Substitutions in a minibinder against a DjlA N-terminal domain protein

The target is a bacterial co-chaperone DjlA N-terminal domain-containing protein.

Target sequence: MANIFRAARESLAEKLERHRNKPFLEAMMAATALLAHADEEIGLSERLALDFILENVNELKLFDVHQAVNLFRDWGNAIKKDFGTAKKQVLKAVAKFSGDEEKASLLVRASILIAKADGDFNEPEQKVIDELCQVLCLESSAVCHFEPEEEGGA

Starting binder sequence: SSLEEMDEFLSEAEKLLEEIRRRNGRSSRSKAFIKLVVAILILIIIIKFANNEDAAAREAARR

Here is the predicted structure of the unmutated complex.
């Protein structure tokens, strides 16, 4: 009983917080799908392993992991169907953070870690990282700040 | 600083990756699946970090 009412109140606060972070979730999943496009198959055993992870991480109540998984699959399907169009849409979702240096830098750093996740950081993945930096208005020093004063005014 | 916290975040993610690889036994898993799992873990860590900052701010205010 108390969990249901507390969950309802916390769900409202968490929903407001998740809504604020939803564009970042979408950008992360889009970048992930683009990085992974060369290997799109997620079989039954991988889905079962993912379910195991989801059941054993309490922090999953803090954001909609099912939405993240669905976004990844939807992006992967779009990439498989029409890579050029899908990539443009991925970069558009990422570009929403071009004015937010902190989140843009976080997104790029996370994307690098994701690219290295399978122990292989190849040229297609490096190109994706470069394109993420480009749409985020980050230089090749990438995670560095650099916009501090180009518009300082006066 | 944020860079130090980011390094700690990345180090934690790498530890989780090693744990997943160790449990796999046969690392013939899809590269897409591995990247998906890593992305989810990173999102969890980011949200957990943001919550810790809120808790620290409340603690400092309460003093």
């Amino acid at each position: 009983m108390a969990n249901i009412f507390r969950a309802a109140r916390e769900s409202l606060a968490e929903k407001l917080e998740r809504h604020r972070n939803k564009p970042f979730l979408e950008a992360m999943m889009a970048a992930t799908a683009l990085l992974a496009h060369a290997d799109e198959e997620i079989g039954l055993s991988e889905r079962l392993a993912l379910d195991f992870i989801l059941e054993n991480v309490n922090e999953l109540k803090l954001f909609d992991v099912h939405q993240a998984v669905n976004l990844f699959r939807d992006w992967g399907n779009a990439i498989k169907k029409d890579f050029g169009t899908a990539k443009k849409q991925v970069l558009k979702a990422v570009a929403k953070f071009s004015g937010d240096e902190e989140k843009a830098s976080l997104l790029v750093r996370a994307s690098i870690l994701i690219a290295k996740a399978d122990g292989d950081f190849n040229e297609p993945e490096q190109k994706v990282i470069d394109e993420l930096c480009q749409v985020l208005c980050l230089e090749s020093s990438a995670v560095c700040h650099f916009e501090p004063e180009e518009e300082g005014g006066a | 600083s944020s860079l130090e916290e980011m390094d700690e975040f990345l180090s934690e993610a790498e530890k989780l990756l090693e744990e997943i690889r160790r449990r796999n036994g046969r690392s013939s898993r899809s590269k897409a699946f591995i990247k998906l799992v890593v992305a989810i873990l990173i999102l969890i860590i980011i949200i957990k970090f943001a919550n810790n900052e809120d808790a620290a701010a409340r603690e400092a205010a309460r003093r």

All structures and binding outcomes described here were computed by a predictive model rather than measured.

1. The first variant combined Ile34→Tyr and Leu36→Thr in the binder's second helix. Neither original residue had assignable contacts, because the starting design could not be placed reliably. Predicted binding was improved, and the variant became the parent sequence. Tyr34 lay against target Ala117 and Asp118, and Thr36 against target Ser45, Glu46, Ala49 and Phe72. Side chains with both carbon surface and a hydroxyl may suit these partly polar patches, although their separate effects were not resolved.

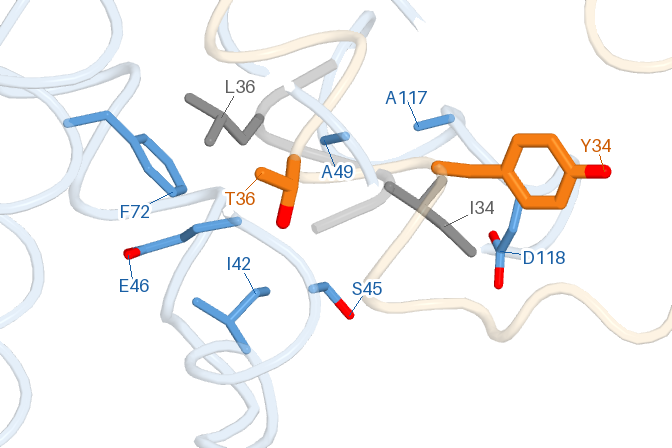
Leu36→Thr and Ile34→Tyr with target Ser45, Phe72, Ala117 and Asp118; old side chains are gray, new ones orange and target residues blue. Dashes in these pictures mark polar contacts in a single prediction; some don't hold up in repeat predictions, and the text doesn't count them.

2. Leu3→Val, Leu43→Gly and Ala50→Val came next. Leu3 had rested on target Glu102, Lys103 and Leu106, Leu43 on target Met29, Ala68 and Phe72, and Ala50 had hydrogen-bonded through the backbone to target His19. The calculation disfavored the variant and gave no dependable pose. Trimming both leucines may have removed packing that this parent needed.

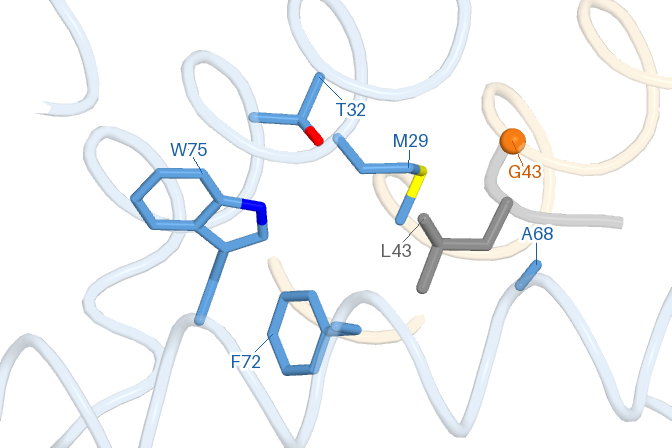
Leu43→Gly with target Met29, Ala68 and Phe72.

3. This variant carried Leu17→Tyr, Arg21→Lys, Glu53→Asp and Asp54→Glu. Leu17 had touched target Ala117, and Arg21 had hydrogen-bonded to the backbone of target Lys116 and Ala117. Glu53 had bonded to target His19 and Asn21, while Asp54 only grazed the target. Predicted binding was sharply reduced, with no reliable placement. Although the charges were conserved, lysine lacks arginine's spread of hydrogen-bond donors and aspartate lacks glutamate's reach; either could have mattered.

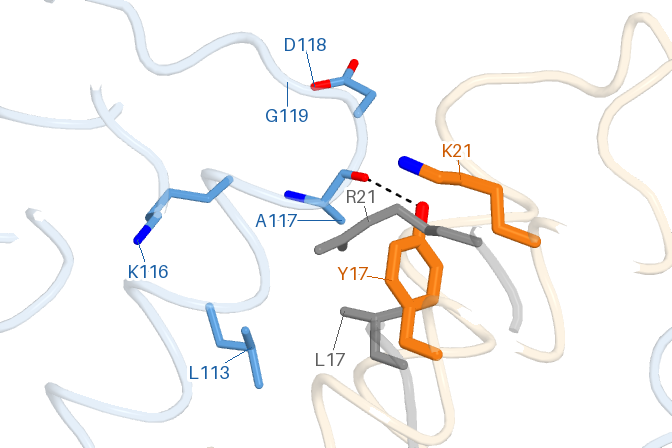
Leu17→Tyr and Arg21→Lys with target Lys116, Ala117 and Asp118.

4. Glu14→Leu, Leu16→Asn and Ala50→Arg replaced residues that had, respectively, packed against target Leu113, brushed target Val57 and bonded to target His19. The set was predicted to destabilize the complex severely, and the pose became uncertain. Possible causes included the loss of an acid near target Arg109 and the introduction of a bulky cation near target Arg18 and Lys22.

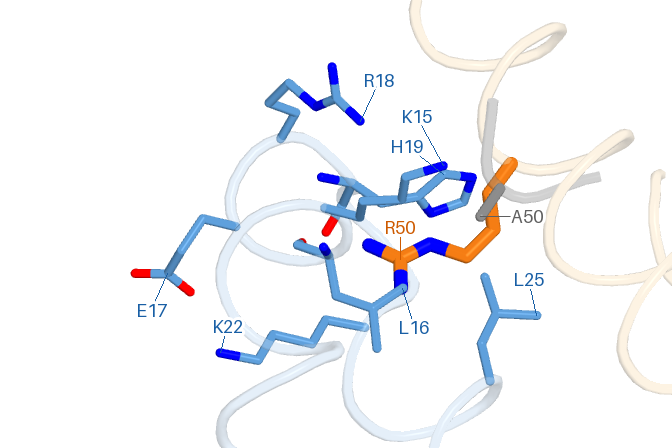
Ala50→Arg, overlaid on the parent, with target Arg18, His19 and Lys22.

5. Tyr34→Ile, a reversion, was combined with Ile47→Val and Glu53→Arg. Tyr34 had covered target Ala117 and Asp118, Ile47 had met target Gln67 and Ala68, and Glu53 had bonded to target His19 and Asn21. The variant was strongly disfavored by the calculation and had no trustworthy pose. Loss of the aromatic ring was a plausible cause, but so were the shorter side chain at 47 and the charge reversal at 53.

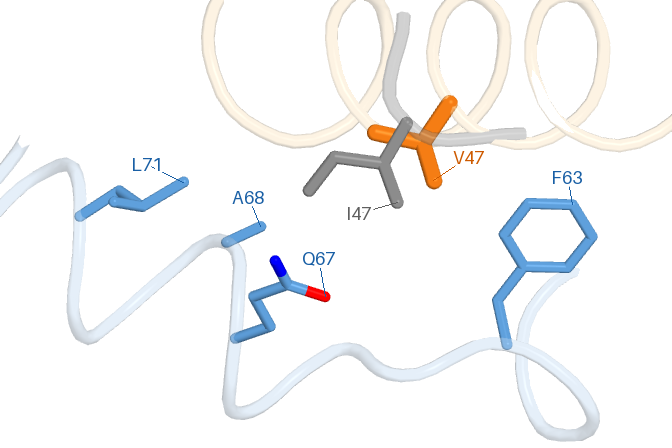
Ile47→Val, overlaid on the parent, with target Gln67 and Ala68.

6. The next substitutions were Asp7→Asn, Ser11→Asp, Ala32→Ser and Asp54→Glu. Asp7 had formed a salt bridge with target Arg109, which Ser11 scarcely reached; Ala32 had touched target Ile42, and Asp54 had skimmed target Arg18 and His19. Together they were predicted to stabilize the complex, and all were carried forward. Asp11 took over the salt bridge, while Asn7 hydrogen-bonded to the same arginine and leaned on target Leu106. Ser32 bonded to target Ser45, and Glu54 had no persistent partner. Moving the charge one helical turn may have engaged the arginine more fully.

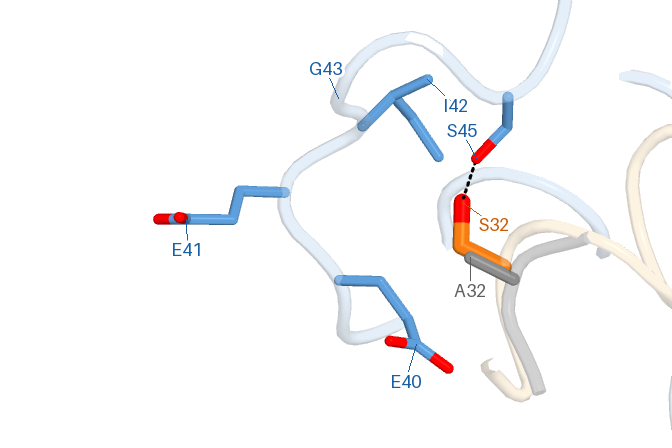
Ala32→Ser with target Ile42 and Ser45.

7. Leu10→Val and Leu17→Phe in the first helix accompanied Lys48→Gln and Phe49→Gln in the second. The leucines had lain against target Arg109 and Ala117, respectively; Lys48 had brushed target Leu60, and Phe49 had covered target His19, Asn21 and Leu25. Predicted binding fell steeply, leaving the binder's position unresolved. Hydrophobic surface lost at 10 and 49 may have contributed, and valine also suits a helix less well than leucine does.

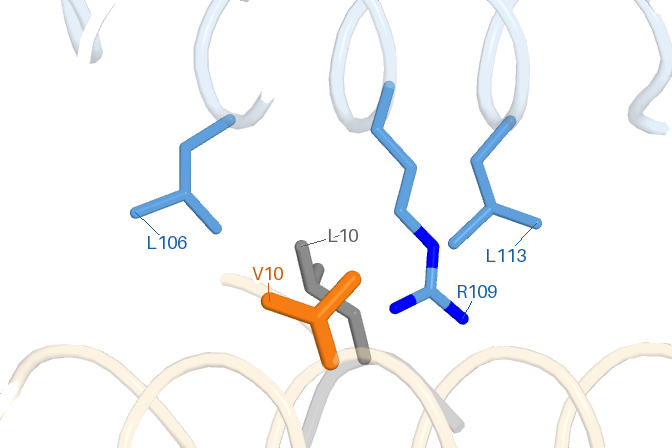
Leu10→Val, overlaid on the parent, with target Leu106, Arg109 and Leu113.

8. Arg21→His, Tyr34→Lys, Ile47→Val and Phe49→Leu were tested together. Arg21 and Tyr34 had shared the target's Lys116 to Gly119 segment, Ile47 had touched target Gln67 and Ala68, and Phe49 had lain over target His19, Asn21 and Leu25. The calculation weighed heavily against this variant and settled on no convincing pose. Histidine probably could not reproduce the arginine's backbone bonds. As in variant 5, Tyr34 and Ile47 were replaced together, so their roles remained entangled.

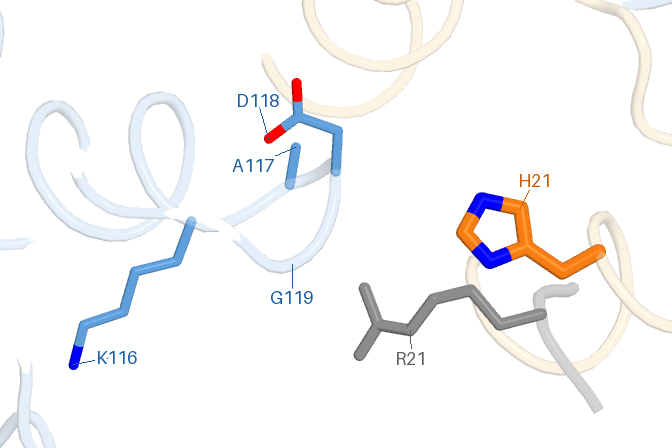
Arg21→His with target Lys116, Ala117, Asp118 and Gly119.

9. This variant comprised Leu10→Glu, Ile42→Val, Ile44→Val and Ala50→Ser. Leu10 had packed against target Arg109, Ile42 against target Thr32, Ala110 and Ile114, and Ile44 against target Leu60 and Val65; Ala50 had been marginal to the interface. A large destabilization of the complex was predicted, with no reliable pose. Every substitution reduced hydrophobic surface, and the losses may have accumulated. An extra acid beside target Arg109 was not enough to compensate.

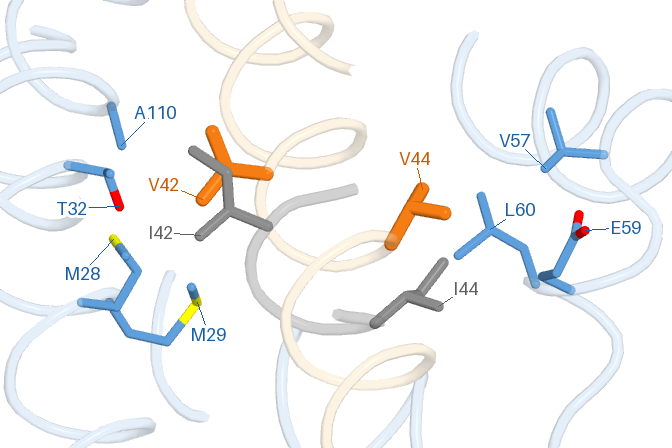
Ile42→Val and Ile44→Val with target Met28, Thr32, Leu60 and Ala110.

10. Leu3→Val, Ile42→Val and Leu43→Gly returned, now with Arg29→Phe in the binder's loop. Leu3 had contacted target Glu102, Lys103 and Leu106, and Arg29 had grazed target Leu48. Ile42 and Leu43 had covered a largely nonpolar patch including target Met29, Phe72 and Ile114. Predicted binding was greatly reduced, and no contacts could be assigned. Shrinking adjacent central residues may have left too little packing in this parent's arrangement.

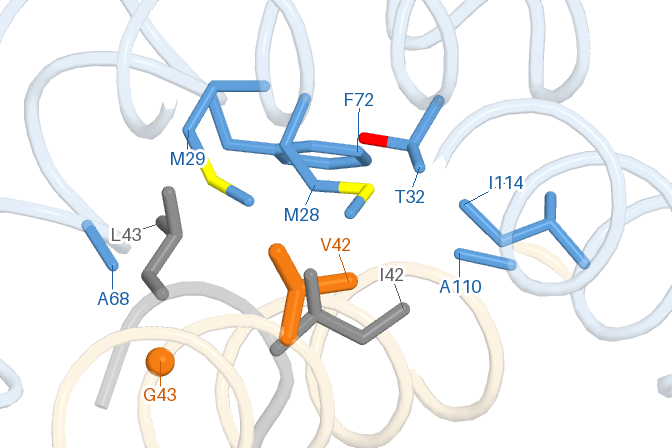
Ile42→Val and Leu43→Gly with target Met29, Thr32, Phe72 and Ile114.

11. Leu16→Phe, Leu17→Met, Ile46→Thr and Ala50→Val followed. Leu16 had brushed target Val57, Leu17 had touched target Ala117, Ile46 had sat on target Leu25, Met28 and Met29, and Ala50 had just reached target His19 and Leu25. The variant was favored by the calculation and became the parent sequence. The pose shifted, bringing Thr46 against target Phe24, Leu25 and Met28 and Val50 against target Asn21, while Phe16 and Met17 made little contact. Binder Ile42 gained target Met28, and binder Lys31 formed a salt bridge with target Asp39. The smaller threonine may have helped the helix reseat, though no substitution was isolated.

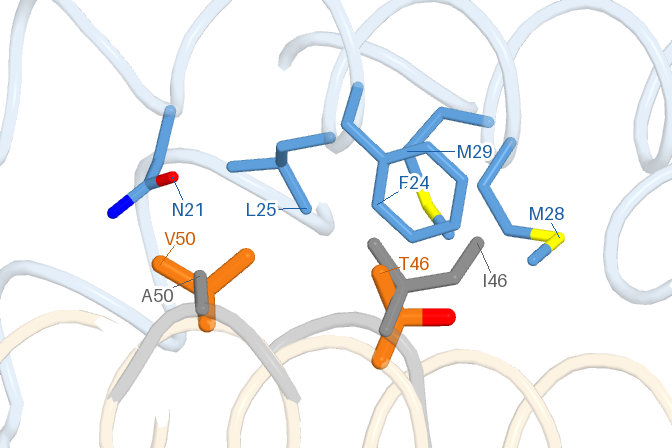
Ile46→Thr and Ala50→Val with target Asn21, Phe24, Leu25 and Met28, the old binder overlaid on the new pose.

12. Asp11→Ser, Glu14→Lys, Ala39→Glu and Lys48→Arg were introduced together. Asp11 and Glu14 had both been salt-bridged to target Arg109, Ala39 had faced target Phe72, and Lys48 had paired with target Glu59. These changes were predicted to destabilize the complex substantially, and the pose was no longer credible. The arginine's acidic partners were gone, one replaced by a like charge, and a carboxylate now sat where alanine had met an aromatic ring. Either change could explain the loss.

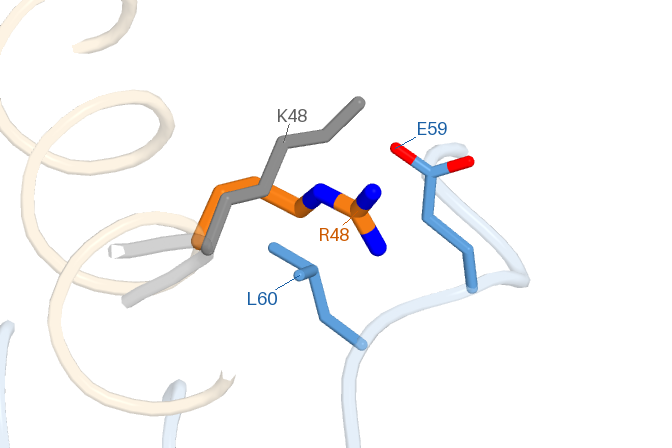
Lys48→Arg, overlaid on the parent, with target Glu59 and Leu60.

13. Val38→Ala, Leu43→Gly and Lys48→Glu all lay in the second helix. Val38 had packed against target Leu113, Ile114 and Ala117, Leu43 against target Met29, Ala68 and Val69, and Lys48 had been salt-bridged to target Glu59. Predicted binding was improved, and this became the parent sequence. Ala38 and Gly43 touched the target only lightly, and Glu48 had no lasting contact. The pose shifted again, however: binder Lys35 gained hydrogen bonds to the backbone of target Ile114 and Ala115, and binder Phe33 reached target Ala49. Smaller side chains may have let the helix settle differently. Since Gly43 had also appeared in the disfavored variants 2 and 10, its effect probably depended on the surrounding sequence.

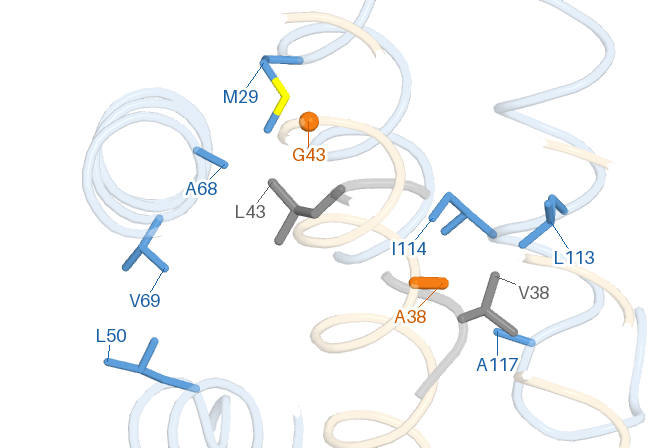
Leu43→Gly and Val38→Ala with target Met29, Ala68, Leu113 and Ile114.

14. Leu3→Val was paired with the loop substitutions Ser27→Ala and Arg29→Tyr. Leu3 had touched target Glu102, whereas neither loop residue had a steady partner. Predicted binding was essentially unchanged, so the parent sequence was kept. Val3 contacted target Glu102 and Leu106, Tyr29 lay on target Glu46 and Ala49, and Ala27 stayed clear. The added contacts brought no evident benefit, perhaps because they were peripheral.

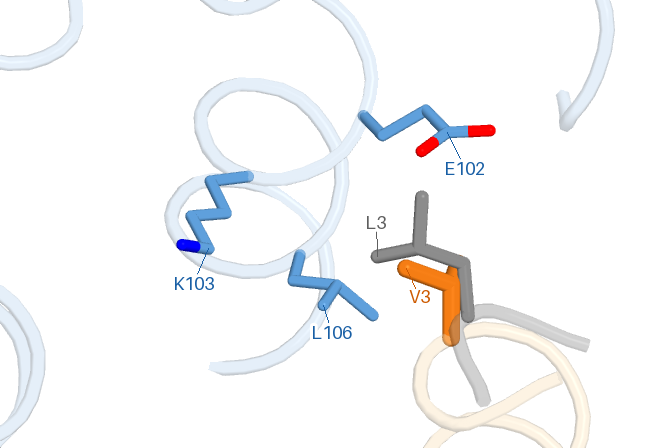
Leu3→Val with target Glu102, Lys103 and Leu106.

15. The next variant contained Leu3→Arg, Glu14→Arg, Phe33→Gln and Lys35→Val. Leu3 had touched target Glu102, Glu14 had paired with target Arg109, and Phe33 had rested on target Ala49. Lys35 had bonded to the backbone of target Ile114 and Ala115 and formed salt bridges with target Asp118 and Glu125. The calculation strongly disfavored the combination and could not place it reliably. Valine can make none of the lysine's polar side-chain interactions, and Arg14 would be expected to repel target Arg109.

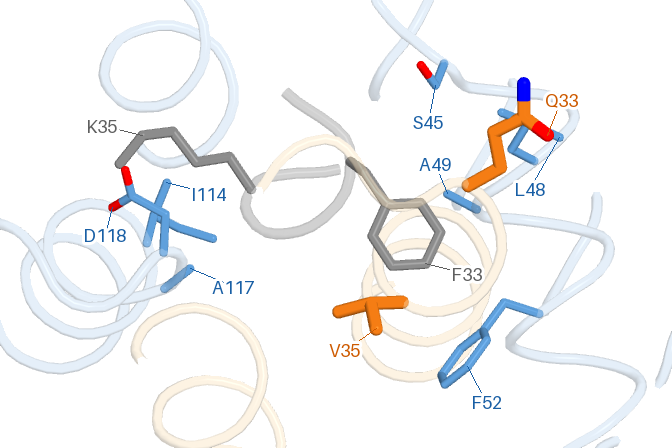
Lys35→Val and Phe33→Gln, overlaid on the parent, with target Ala49, Ile114 and Asp118.

16. Arg21→Ala, Thr46→Ala, Asn51→Gln and Glu53→Arg came next. Arg21 had bonded to the backbone of target Lys116 and Ala117, and Thr46 had packed against target Phe24, Leu25 and Met28. Asn51 had skimmed target Asp64, and Glu53 had paired with target Lys103. Predicted binding was markedly reduced. In a shifted pose, Ala21 had no stable contact, Ala46 moved to target Leu106, Gln51 met target Arg18 and Asn21, and Arg53 paired with target Glu102. Binder Glu14 also lost its salt bridge to target Arg109. The new contacts apparently could not replace the old anchors.

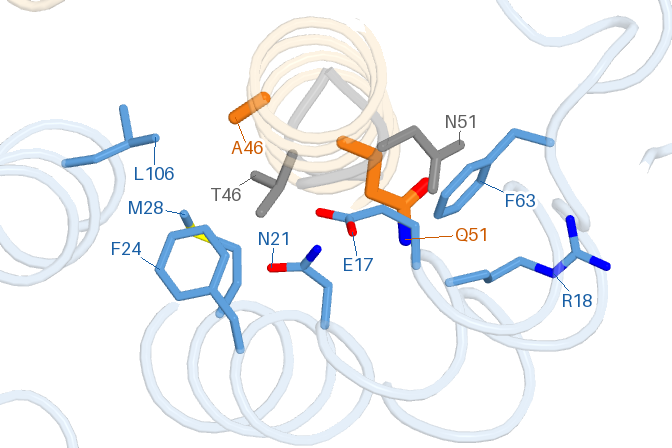
Asn51→Gln and Thr46→Ala with target Arg18, Asn21, Phe24 and Leu106.

17. Ile42→Val was combined with Val50→Glu and Asn51→Arg. Ile42 had contacted target Met28, Thr32, Ala110, Leu113 and Ile114, Val50 had touched target Lys22, and Asn51 had barely reached target Asp64. The calculation showed no appreciable preference, and the parent sequence stayed. Val42 retained only target Met28 and Ala110, Glu50 lay against target Phe24, and Arg51 formed a salt bridge with target Asp64. That bridge may have offset the lost packing, or both effects may have been small.

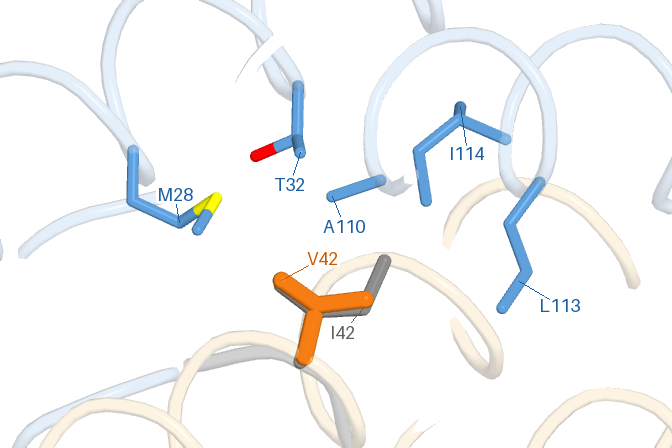
Ile42→Val with target Met28, Thr32, Ala110, Leu113 and Ile114.

The best design was variant 13, which accumulated the substitutions of variants 1, 6, 11 and 13. Its predicted binding was far better than that of the starting design, and its interface was modelled with confidence.

Final binder sequence: SSLEEMNEFLDEAEKFMEEIRRRNGRSSRSKSFYKTVAAILIGIITIEFVNNEEAAAREAARR

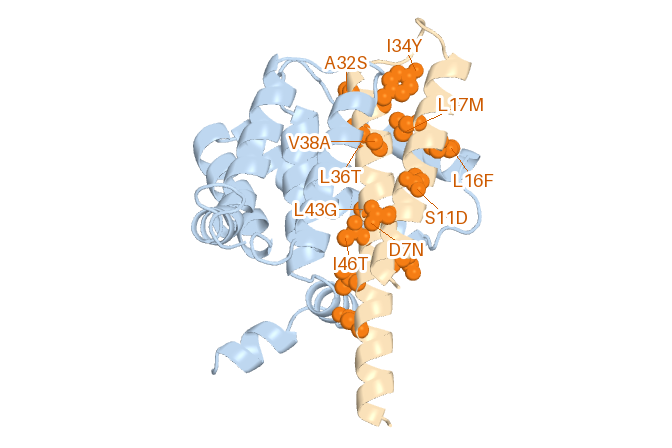
The final complex, with the target in pale blue, the binder in pale orange and side chains that differ from the start as orange spheres.

The predictions favor a binder with a largely nonpolar second helix held by polar anchors, although substitutions always came in groups and individual roles are inferred. Around target Arg109, they favor acids at binder positions 11 and 14, Asn7 for hydrogen bonding and Leu10 for packing. The target's Ile114 to Gly119 segment suits the long cationic donors Arg21 and Lys35, which bond to its backbone, with Tyr34 alongside and Lys35 also pairing with target Asp118 and Glu125.

Along the second helix, the favored pattern is a branched hydrophobe at 42 facing target Met28 and Ala110, threonine at 46 against target Phe24 and Leu25, isoleucine at 47 beside target Ala68, and phenylalanine at 49 against target Phe24. Small residues fit at 38, 39 and 43, with glycine at 43 succeeding only in the later background. Glu53 and Glu54 complement target Lys103 and Lys22.

The predictions argue against positive charge at 14 and against replacing Leu10, Arg21, Tyr34, Lys35 or Glu53, since every variant that removed one of these was strongly disfavored. They give little reason to pursue extra contacts from the binder's loop.